A tryptophan sits at one end of the site on this target, a helix-turn-helix motif from Nitrosomonas. Around it lie hydrophobic helix faces, short glycine-containing loops and a scattering of charges. The binder is an antibody Fv, made of a heavy and a light variable domain. Every structure here is computed, and every effect reflects a model's rating of the predicted interface, with nothing measured.

The target sequence is: MEKITDSSGNIFTDLGFNPEQSAIYTLRAELMSNLRKTIRERKWTQEEAAKVLNIGQSRVSDLMRGKWEKFSLDMLITLAIRVGKRIGITVV

The starting antibody is: VH: EVQLQQSGPELVKPGASVKMSCKASGYTPTDNISHWNKQSHGKSLEWIGYIAFEFEISGYNHKFKGKATLTVDKSSSTAYMDVRTLTSEDSAVYYCGRSEPGRWLYWGQGTTLTVSS VL: DVLMTQTPLSLPVSLGDQASISCRSSQTLQYSNGEIKFEWYLQKPGQSPKLLIYKVSNRFSGVPDRFSGSGSGTDFTLKISRVEAEDLGVYYCFQISYGQHTFGGGTKLEIK

Predicted structure:
């Protein structure tokens, strides 16, 4: 039995992106996941979420479906602030 | 060993939608990615898109944007593909695959879709 | 998008022959770390495709050593040193780059 358990820990390198891009894209994916979790926890409809986020309902649908390529890091930080999150950066 | 079981064949009318499933049995890493491919009868493989179980992020071949929608259910290790507004050109065998880091290792048996009046 | 062109489209052989299949990309396939995510698949009649070669030249577990892959830049080759009946089917090259992935058109390995 062959098992390959040494993951890069980064799905974007597995999708063919270089390490620098993959680090940035992972941050985008994490912010998107947090936003989706927040929308679900607050039990907003997509229409209600669109009003809070100040974006079109189709953009909320893209967010909920994980279409990460449509959301820049700047946009995701903005959306996070609009739902009341505080953003900190740690460099290790 | 991972085994992928896809849902059974579908016979549908033009204009309808269909949702196919792909369930993994066996161990799957948290960072595994579900890929989908189309193969029309007698033709080459076309990559449709991916959805990663981690963060549930997705990406699509430009040719299939708006035609296919990919989702996952982490608790059942199942990936889904919804194909909408069906035409005869959508008749094909659809394969799911699961990747491990750097490799596309496991393929399902395929789901045959027939779109007929 | 990266186009992948396979030649030949059909490769008739006798059992025991050597076989060589070519795949050319429309763009150079290379990561910044020098790694190339390029794969070969075999689809036997009535079956799903199966991975043969990954990262240009690495045989997947269980793939016989009569299969070898090579190439760089835009030119990639799969060789089979002695064709056996189980090797018959359609071979596809596949590239994994930058969020868009592309199969070649296929090469059918068949008996003369």
């Amino acid at each position: 039995m062959e098992k390959i358990t040494d993951s890069s820990g980064n799905i974007f390198t597995d999708l063919g992106f270089n390490p620098e891009q993959s680090a940035i894209y992972t941050l985008r994916a994490e912010l998107m996941s947090n936003l989706r979790k927040t929308i679900r926890e607050r039990k907003w409809t997509q229409e209600e979420a669109a009003k809070v986020l100040n974006i079109g309902q189709s953009r909320v649908s893209d967010l909920m479906r994980g279409k990460w390529e449509k959301f820049s890091l700047d946009m995701l930080i903005t959306l996070a602030i609009r739902v009341g999150k505080r953003i900190g950066i740690t460099v290790v | 060993e991972v085994q992928l079981q896809q849902s059974g064949p579908e016979l549908v009318k033009p204009g309808a939608s269909v949702k196919m499933s792909c369930k993994a049995s066996g161990y799957t890493p948290t960072d595994n990615i579900s890929h989908w491919n189309k193969q029309s009868h007698g033709k080459s493989l076309e990559w449709i898109g991916y959805i990663a179980f981690e963060f549930e992020i997705s990406g699509y071949n430009h040719k299939f944007k708006g035609k296919a929608t990919l989702t996952v259910d982490k608790s059942s290790s199942t990936a889904y593909m919804d194909v909408r507004t069906l035409t005869s050109e959508d008749s094909a065998v659809y394969y799911c695959g699961r990747s491990e880091p750097g490799r596309w290792l496991y393929w399902g048996q395929g789901t045959t879709l027939t779109v007929s009046s | 998008d990266v186009l992948m062109t396979q030649t030949p489209l059909s490769l008739p052989v006798s059992l025991g022959d050597q076989a060589s299949i070519s795949c050319r990309s429309s763009q150079t396939l290379q990561y910044s770390n020098g790694e190339i995510k390029f794969e070969w698949y075999l689809q036997k009649p009535g079956q799903s495709p199966k991975l043969l070669i990954y990262k240009v030249s690495n045989r997947f577990s269980g793939v016989p050593d009569r299969f070898s892959g090579s190439g760089s830049g835009t030119d990639f080759t799969l060789k089979i040193s002695r064709v056996e009946a189980e090797d018959l089917g359609v071979y596809y090259c596949f590239q994994i780059s930058y969020g868009q992935h592309t199969f070649g058109g296929g090469t059918k390995l068949e008996i003369k």

Antibody residues carry H: for the heavy chain or L: for the light chain, and are numbered sequentially along each chain. Residues without a prefix belong to the target, whose site tryptophan is Trp68. Each mutant is built on, and compared with, the current lead, which at first is the starting antibody.

What does H:p.Ser58Tyr do in CDR-H2? It is expected to hurt, and the start remains the current lead. The serine hydrogen-bonds to the backbone of Arg65, while its own backbone pairs with Gly66. The tyrosine holds no lasting contact, the pose shifts, and H:Tyr50 loses its hydrogen bond to Trp68. New contacts from L:Tyr31 to Gly16 and Asn18 do not make up the difference. The ring is probably too bulky for a position so close to the target's backbone.

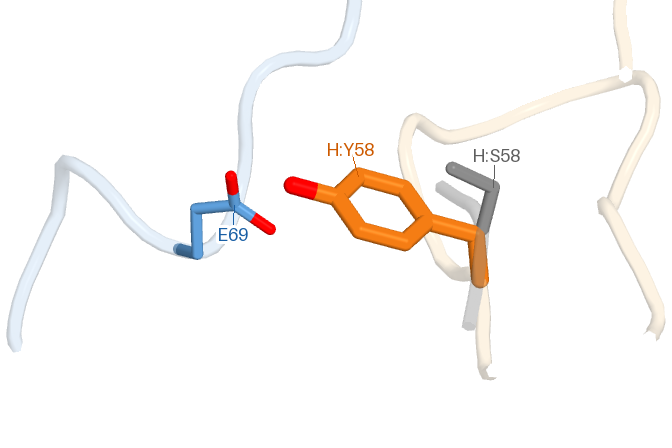
H:p.Ser58Tyr near Glu69, with the old binder laid onto the new pose, the old side chain in gray, the new one in orange and target residues in blue. Only one of the repeated predictions is pictured each time, with dashes for its possible hydrogen bonds; some don't hold up in repeat predictions, and the text doesn't count them.

How does L:p.Ile96Ala fare in CDR-L3? Predicted binding is about the same, so it is not kept. The isoleucine rests against Leu15, whereas alanine only grazes Leu15 and Gly16. Elsewhere, H:Glu54 gains contact with Ile11 as H:Ile57 loses it. A large side chain seems dispensable here, perhaps because the heavy chain also covers Leu15.

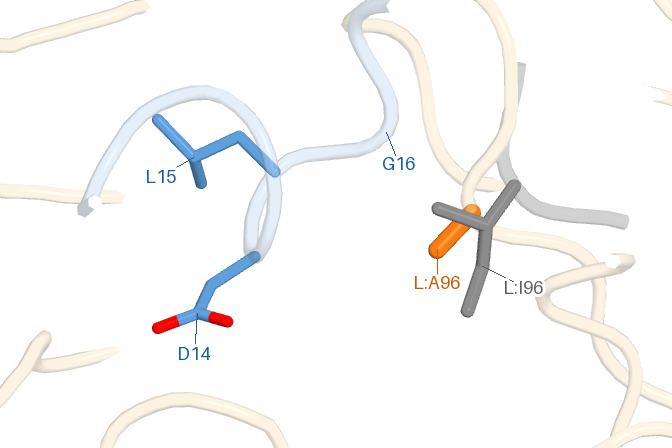
L:p.Ile96Ala beside Asp14, Leu15 and Gly16.

What about H:p.Tyr27Phe, in CDR-H1? It is expected to make little difference, and the current lead stands. Neither ring engages the target steadily, so the deleted hydroxyl has no partner there to lose. L:Tyr31 picks up contacts from Gly16 to Asn18, without a predicted benefit.

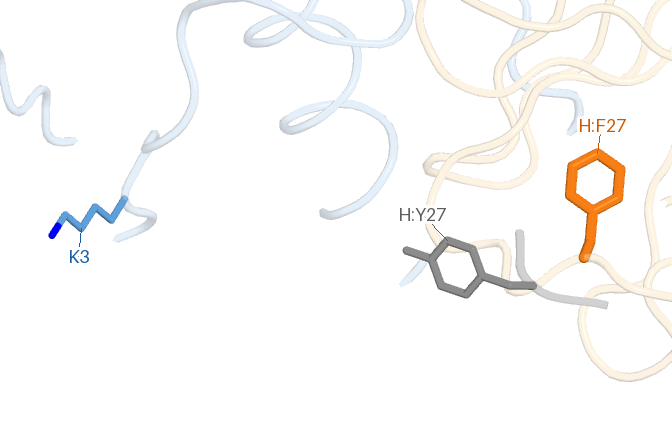
H:p.Tyr27Phe shown with Lys3.

What happens with H:p.Asp31Ser, in the same loop? Predicted binding is stronger, and this mutant becomes the current lead. The aspartate hydrogen-bonds to Ser7 and the serine makes no persistent contact, so the contacts alone do not explain the gain. One possibility is that shedding a negative charge suits a stretch of target that carries Asp14.

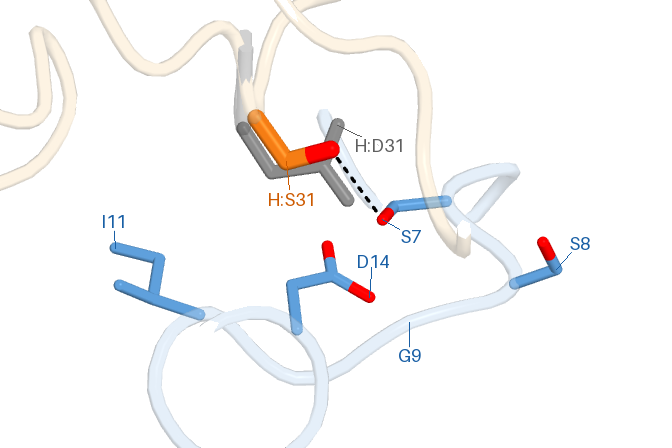
H:p.Asp31Ser with Ser7, Ile11 and Asp14.

What follows from H:p.Ile33Glu, also in CDR-H1? The mutation is predicted to diminish binding and is dropped. The isoleucine lies against Ile11 and Leu15, matching hydrocarbon to hydrocarbon. Glutamate still reaches Ile11, but gives up Leu15 and brings its charge close to Asp14. Lost hydrophobic contact and repulsion between the acids plausibly outweigh the contacts that H:Arg103 and L:Phe60 gain with Ile4.

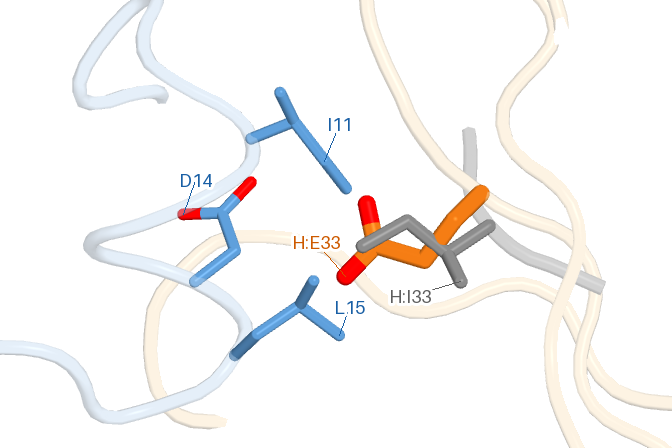
H:p.Ile33Glu next to Ile11, Asp14 and Leu15.

Does H:p.Pro101Ile change anything in CDR-H3? Predicted binding holds level, and the proline stays. It only brushes Asp14, and isoleucine makes similarly faint contact with Asn10 and Asp14. These polar neighbours likely offer little for a hydrophobic side chain to bury itself against.

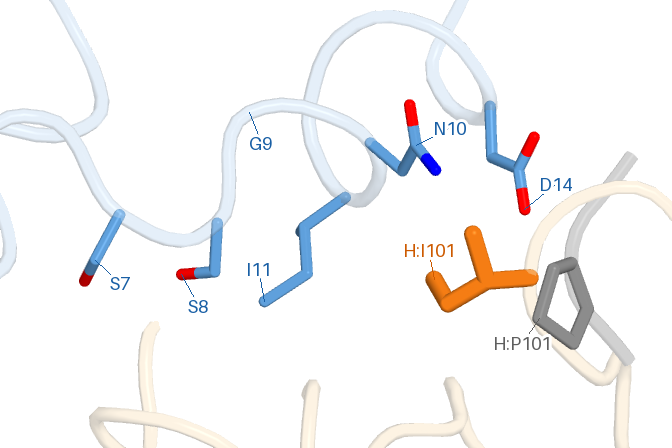
H:p.Pro101Ile alongside the stretch from Ser7 to Asp14.

Where does H:p.Ser58Val lead? It is expected to help, and joins H:Ser31 in the current lead. Valine gives up the serine's hydrogen bond to Arg65, but preserves the backbone pairing with Gly66 and now leans against Lys67. Lysine has a long hydrocarbon stem that can support a nonpolar neighbour. Together with the tyrosine result, this suggests room for a compact side chain that adds contact without disturbing the backbone.

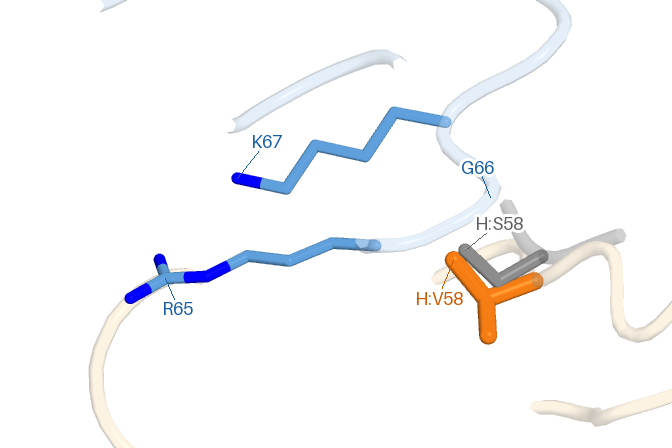
H:p.Ser58Val beside Arg65, Gly66 and Lys67.

What comes of H:p.Phe55Tyr + L:p.Tyr98Asn? The pair is predicted to boost binding, and both mutations are carried forward. In CDR-H2, the tyrosine retains the phenylalanine's contacts with Ile11, Ala29 and Glu30 and its backbone hydrogen bond to Arg36. It also adds a hydrogen bond to Glu30, a natural use for its hydroxyl.

In CDR-L3, the old tyrosine merely skims Gly16 and Phe17. The smaller asparagine pairs backbone to backbone with Gly16, settles against Phe17 and hydrogen-bonds to Gln21. L:Gln30 also gains a hydrogen bond to the Gly16 backbone. Both changes make chemical sense, but neither is tested alone, so the credit cannot be divided.

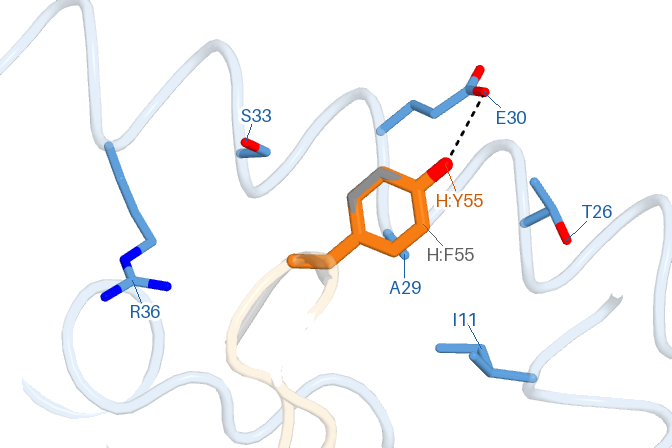
H:p.Phe55Tyr with Ile11, Ala29, Glu30 and Arg36.

How does the neighbouring L:p.Ser97Thr compare? Expected binding is essentially unchanged, so serine is retained. Both residues just graze Gly16. L:Gln30 loses its hydrogen bonds to Gly16 and Gln21, and L:Asn98 loses its own to Gln21. That hints that these particular bonds contribute little to the prediction.

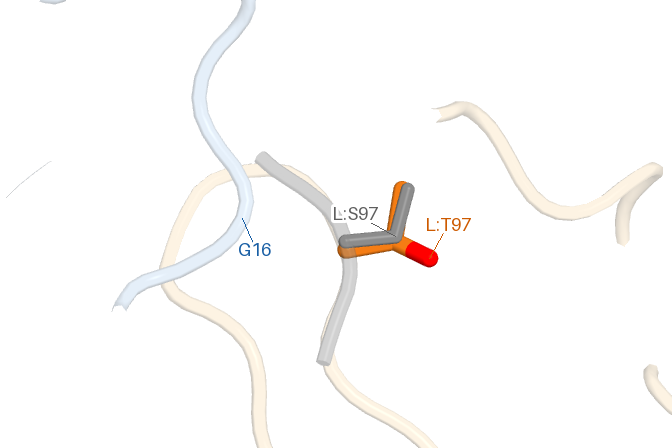
L:p.Ser97Thr near Gly16.

What is the effect of H:p.Gly102Lys + L:p.Lys55Arg? The pair is expected neither to help nor to hurt, and is left behind. The glycine in CDR-H3 has no stable contact, and its lysine replacement only brushes Ile4 and Asp6, with no steady salt bridge. In CDR-L2, neither lysine nor arginine engages the target. Both positions appear peripheral.

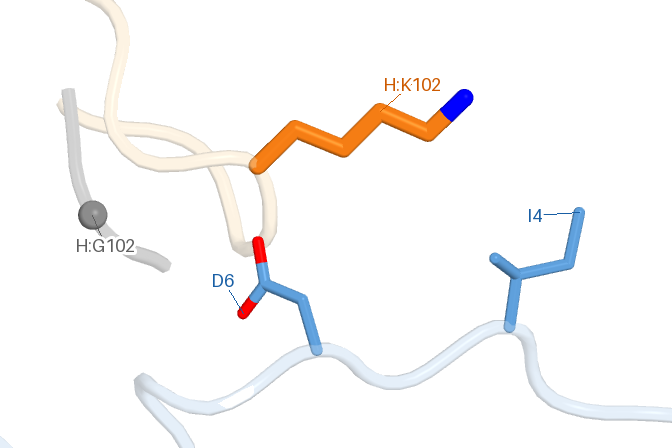
H:p.Gly102Lys near Ile4 and Asp6, with the old binder laid onto the new pose.

And L:p.Tyr31Leu, in CDR-L1? Predicted binding stays much as it is, and so does the current lead. Tyrosine lightly touches Asn18, and leucine lightly touches Gly16, Phe17 and Asn18. Next door, L:Ser32 trades a hydrogen bond to the Thr13 backbone for bonds to Asn18 and Glu20, while L:Gln30 lets go of Gly16 and Gln21. This loop seems to have several roughly equivalent ways of meeting the target.

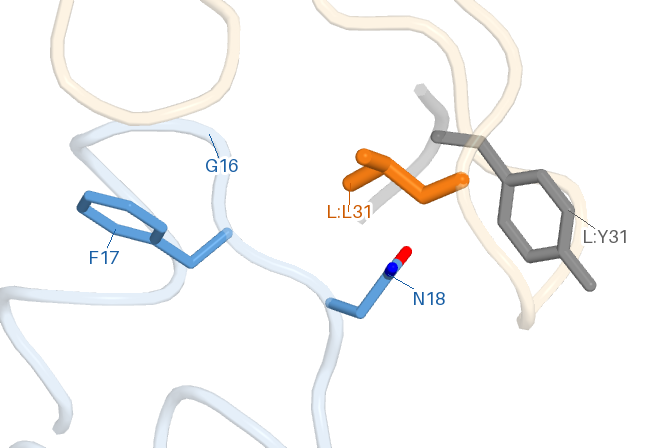
L:p.Tyr31Leu beside Gly16, Phe17 and Asn18.

What does H:p.Ala52Ile + L:p.Tyr31Leu do? Predicted binding is weaker, and neither mutation is adopted. The alanine in CDR-H2 only just reaches Ile11, whereas isoleucine presses against Ile11, Phe12 and Leu15. But H:Tyr55 loses both its contact with Ile11 and its hydrogen bond to Glu30. The light-chain leucine makes the same faint contacts as before, with L:Ser32 again turning to Asn18 and L:Gln30 releasing Gly16. Since that mutation is neutral alone, the isoleucine is the likely cause, perhaps by crowding H:Tyr55 out of position.

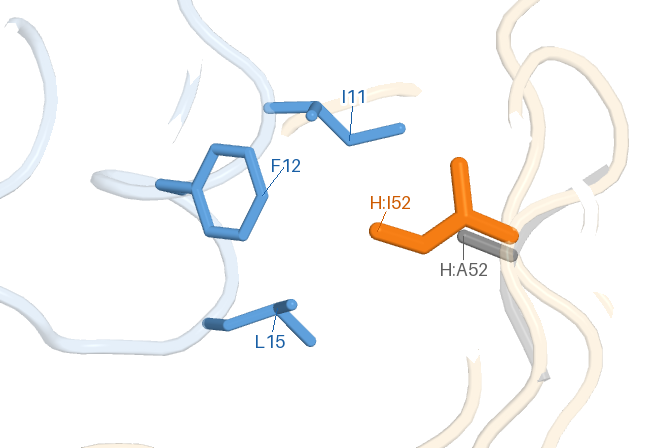
H:p.Ala52Ile among Ile11, Phe12 and Leu15.

What does H:p.Ser99Arg bring to CDR-H3? No real change in binding is predicted, and it is not kept. Serine makes no steady contact, and arginine only grazes Asp14. Opposite charges are available, but proximity without a persistent salt bridge apparently earns little.

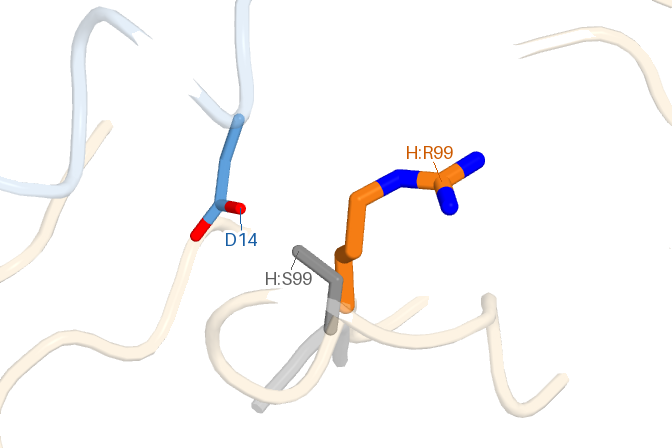
H:p.Ser99Arg near Asp14.

How does H:p.Ala52Ile + H:p.Gly102Met turn out? This combination is expected to hurt, leaving the current lead in place. Methionine skims Thr5, Ser7 and Gly9 where glycine has no firm contact, and H:Ile57 gains contact with Gly66. The isoleucine at H:52 again fills in against Ile11, Phe12 and Leu15, and H:Tyr55 again loses Ile11 and its bond to Glu30. The same disruption with a different partner mutation strengthens the inference that this position needs to stay small.

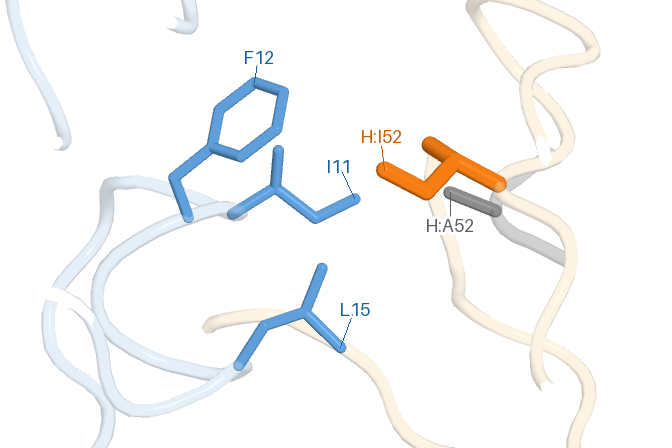
H:p.Ala52Ile, from the mutant that also carries H:p.Gly102Met, with Ile11, Phe12 and Leu15.

What does H:p.Ile57Val do in CDR-H2? Predicted binding is about equal, and isoleucine stays. It spans Ile11, Phe12, Ala29 and Trp68, while the shorter valine reaches only Ala29 and Trp68. Those remaining contacts may be enough for a branched hydrophobic residue to do its job.

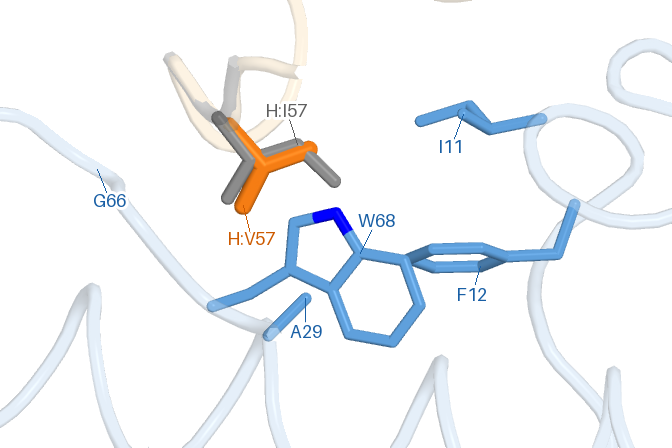
H:p.Ile57Val with Ile11, Phe12, Ala29 and Trp68.

The best design overall carries H:p.Asp31Ser + H:p.Phe55Tyr + H:p.Ser58Val + L:p.Tyr98Asn. Its predicted binding is far stronger than that of the start, and its interface is modelled with confidence.

Its sequence is: VH: EVQLQQSGPELVKPGASVKMSCKASGYTPTSNISHWNKQSHGKSLEWIGYIAFEYEIVGYNHKFKGKATLTVDKSSSTAYMDVRTLTSEDSAVYYCGRSEPGRWLYWGQGTTLTVSS VL: DVLMTQTPLSLPVSLGDQASISCRSSQTLQYSNGEIKFEWYLQKPGQSPKLLIYKVSNRFSGVPDRFSGSGSGTDFTLKISRVEAEDLGVYYCFQISNGQHTFGGGTKLEIK

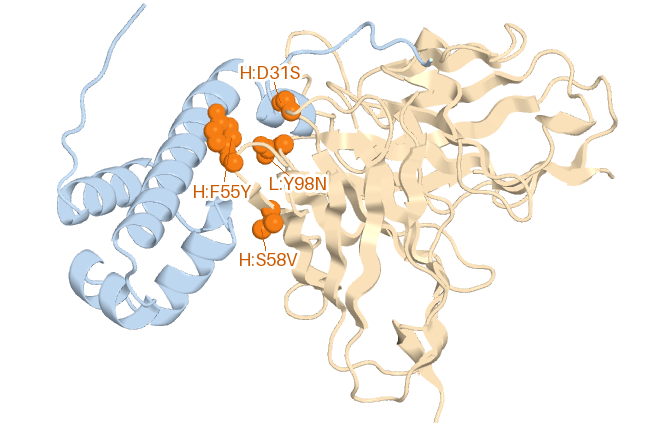
The whole final complex, with the target in pale blue, the binder in pale orange and side chains that differ from the start as orange spheres.

So what does this target want? The predictions favor hydrophobic cover for Ile11, Leu15, Ala29 and Trp68, largely from the heavy chain. That means a nonpolar residue at H:33, isoleucine or valine at H:57, and an aromatic ring at H:55, where tyrosine also hydrogen-bonds to Glu30. H:Tyr50, never varied, bridges Leu15 and Trp68. At H:58, they favor a compact valine that meets Lys67 and preserves the backbone pairing with Gly66.

On the light chain, the favored design follows the target's backbone around Leu15 to Phe17, using L:Gln30, L:Ser32, L:Asn98 and L:Gly99, though individual hydrogen bonds there appear replaceable. The predictions argue against acidic residues at H:31 and H:33, a large ring at H:58 and, probably, extra bulk at H:52. Larger or positively charged side chains in CDR-H3 that only brush the target bring no predicted gain.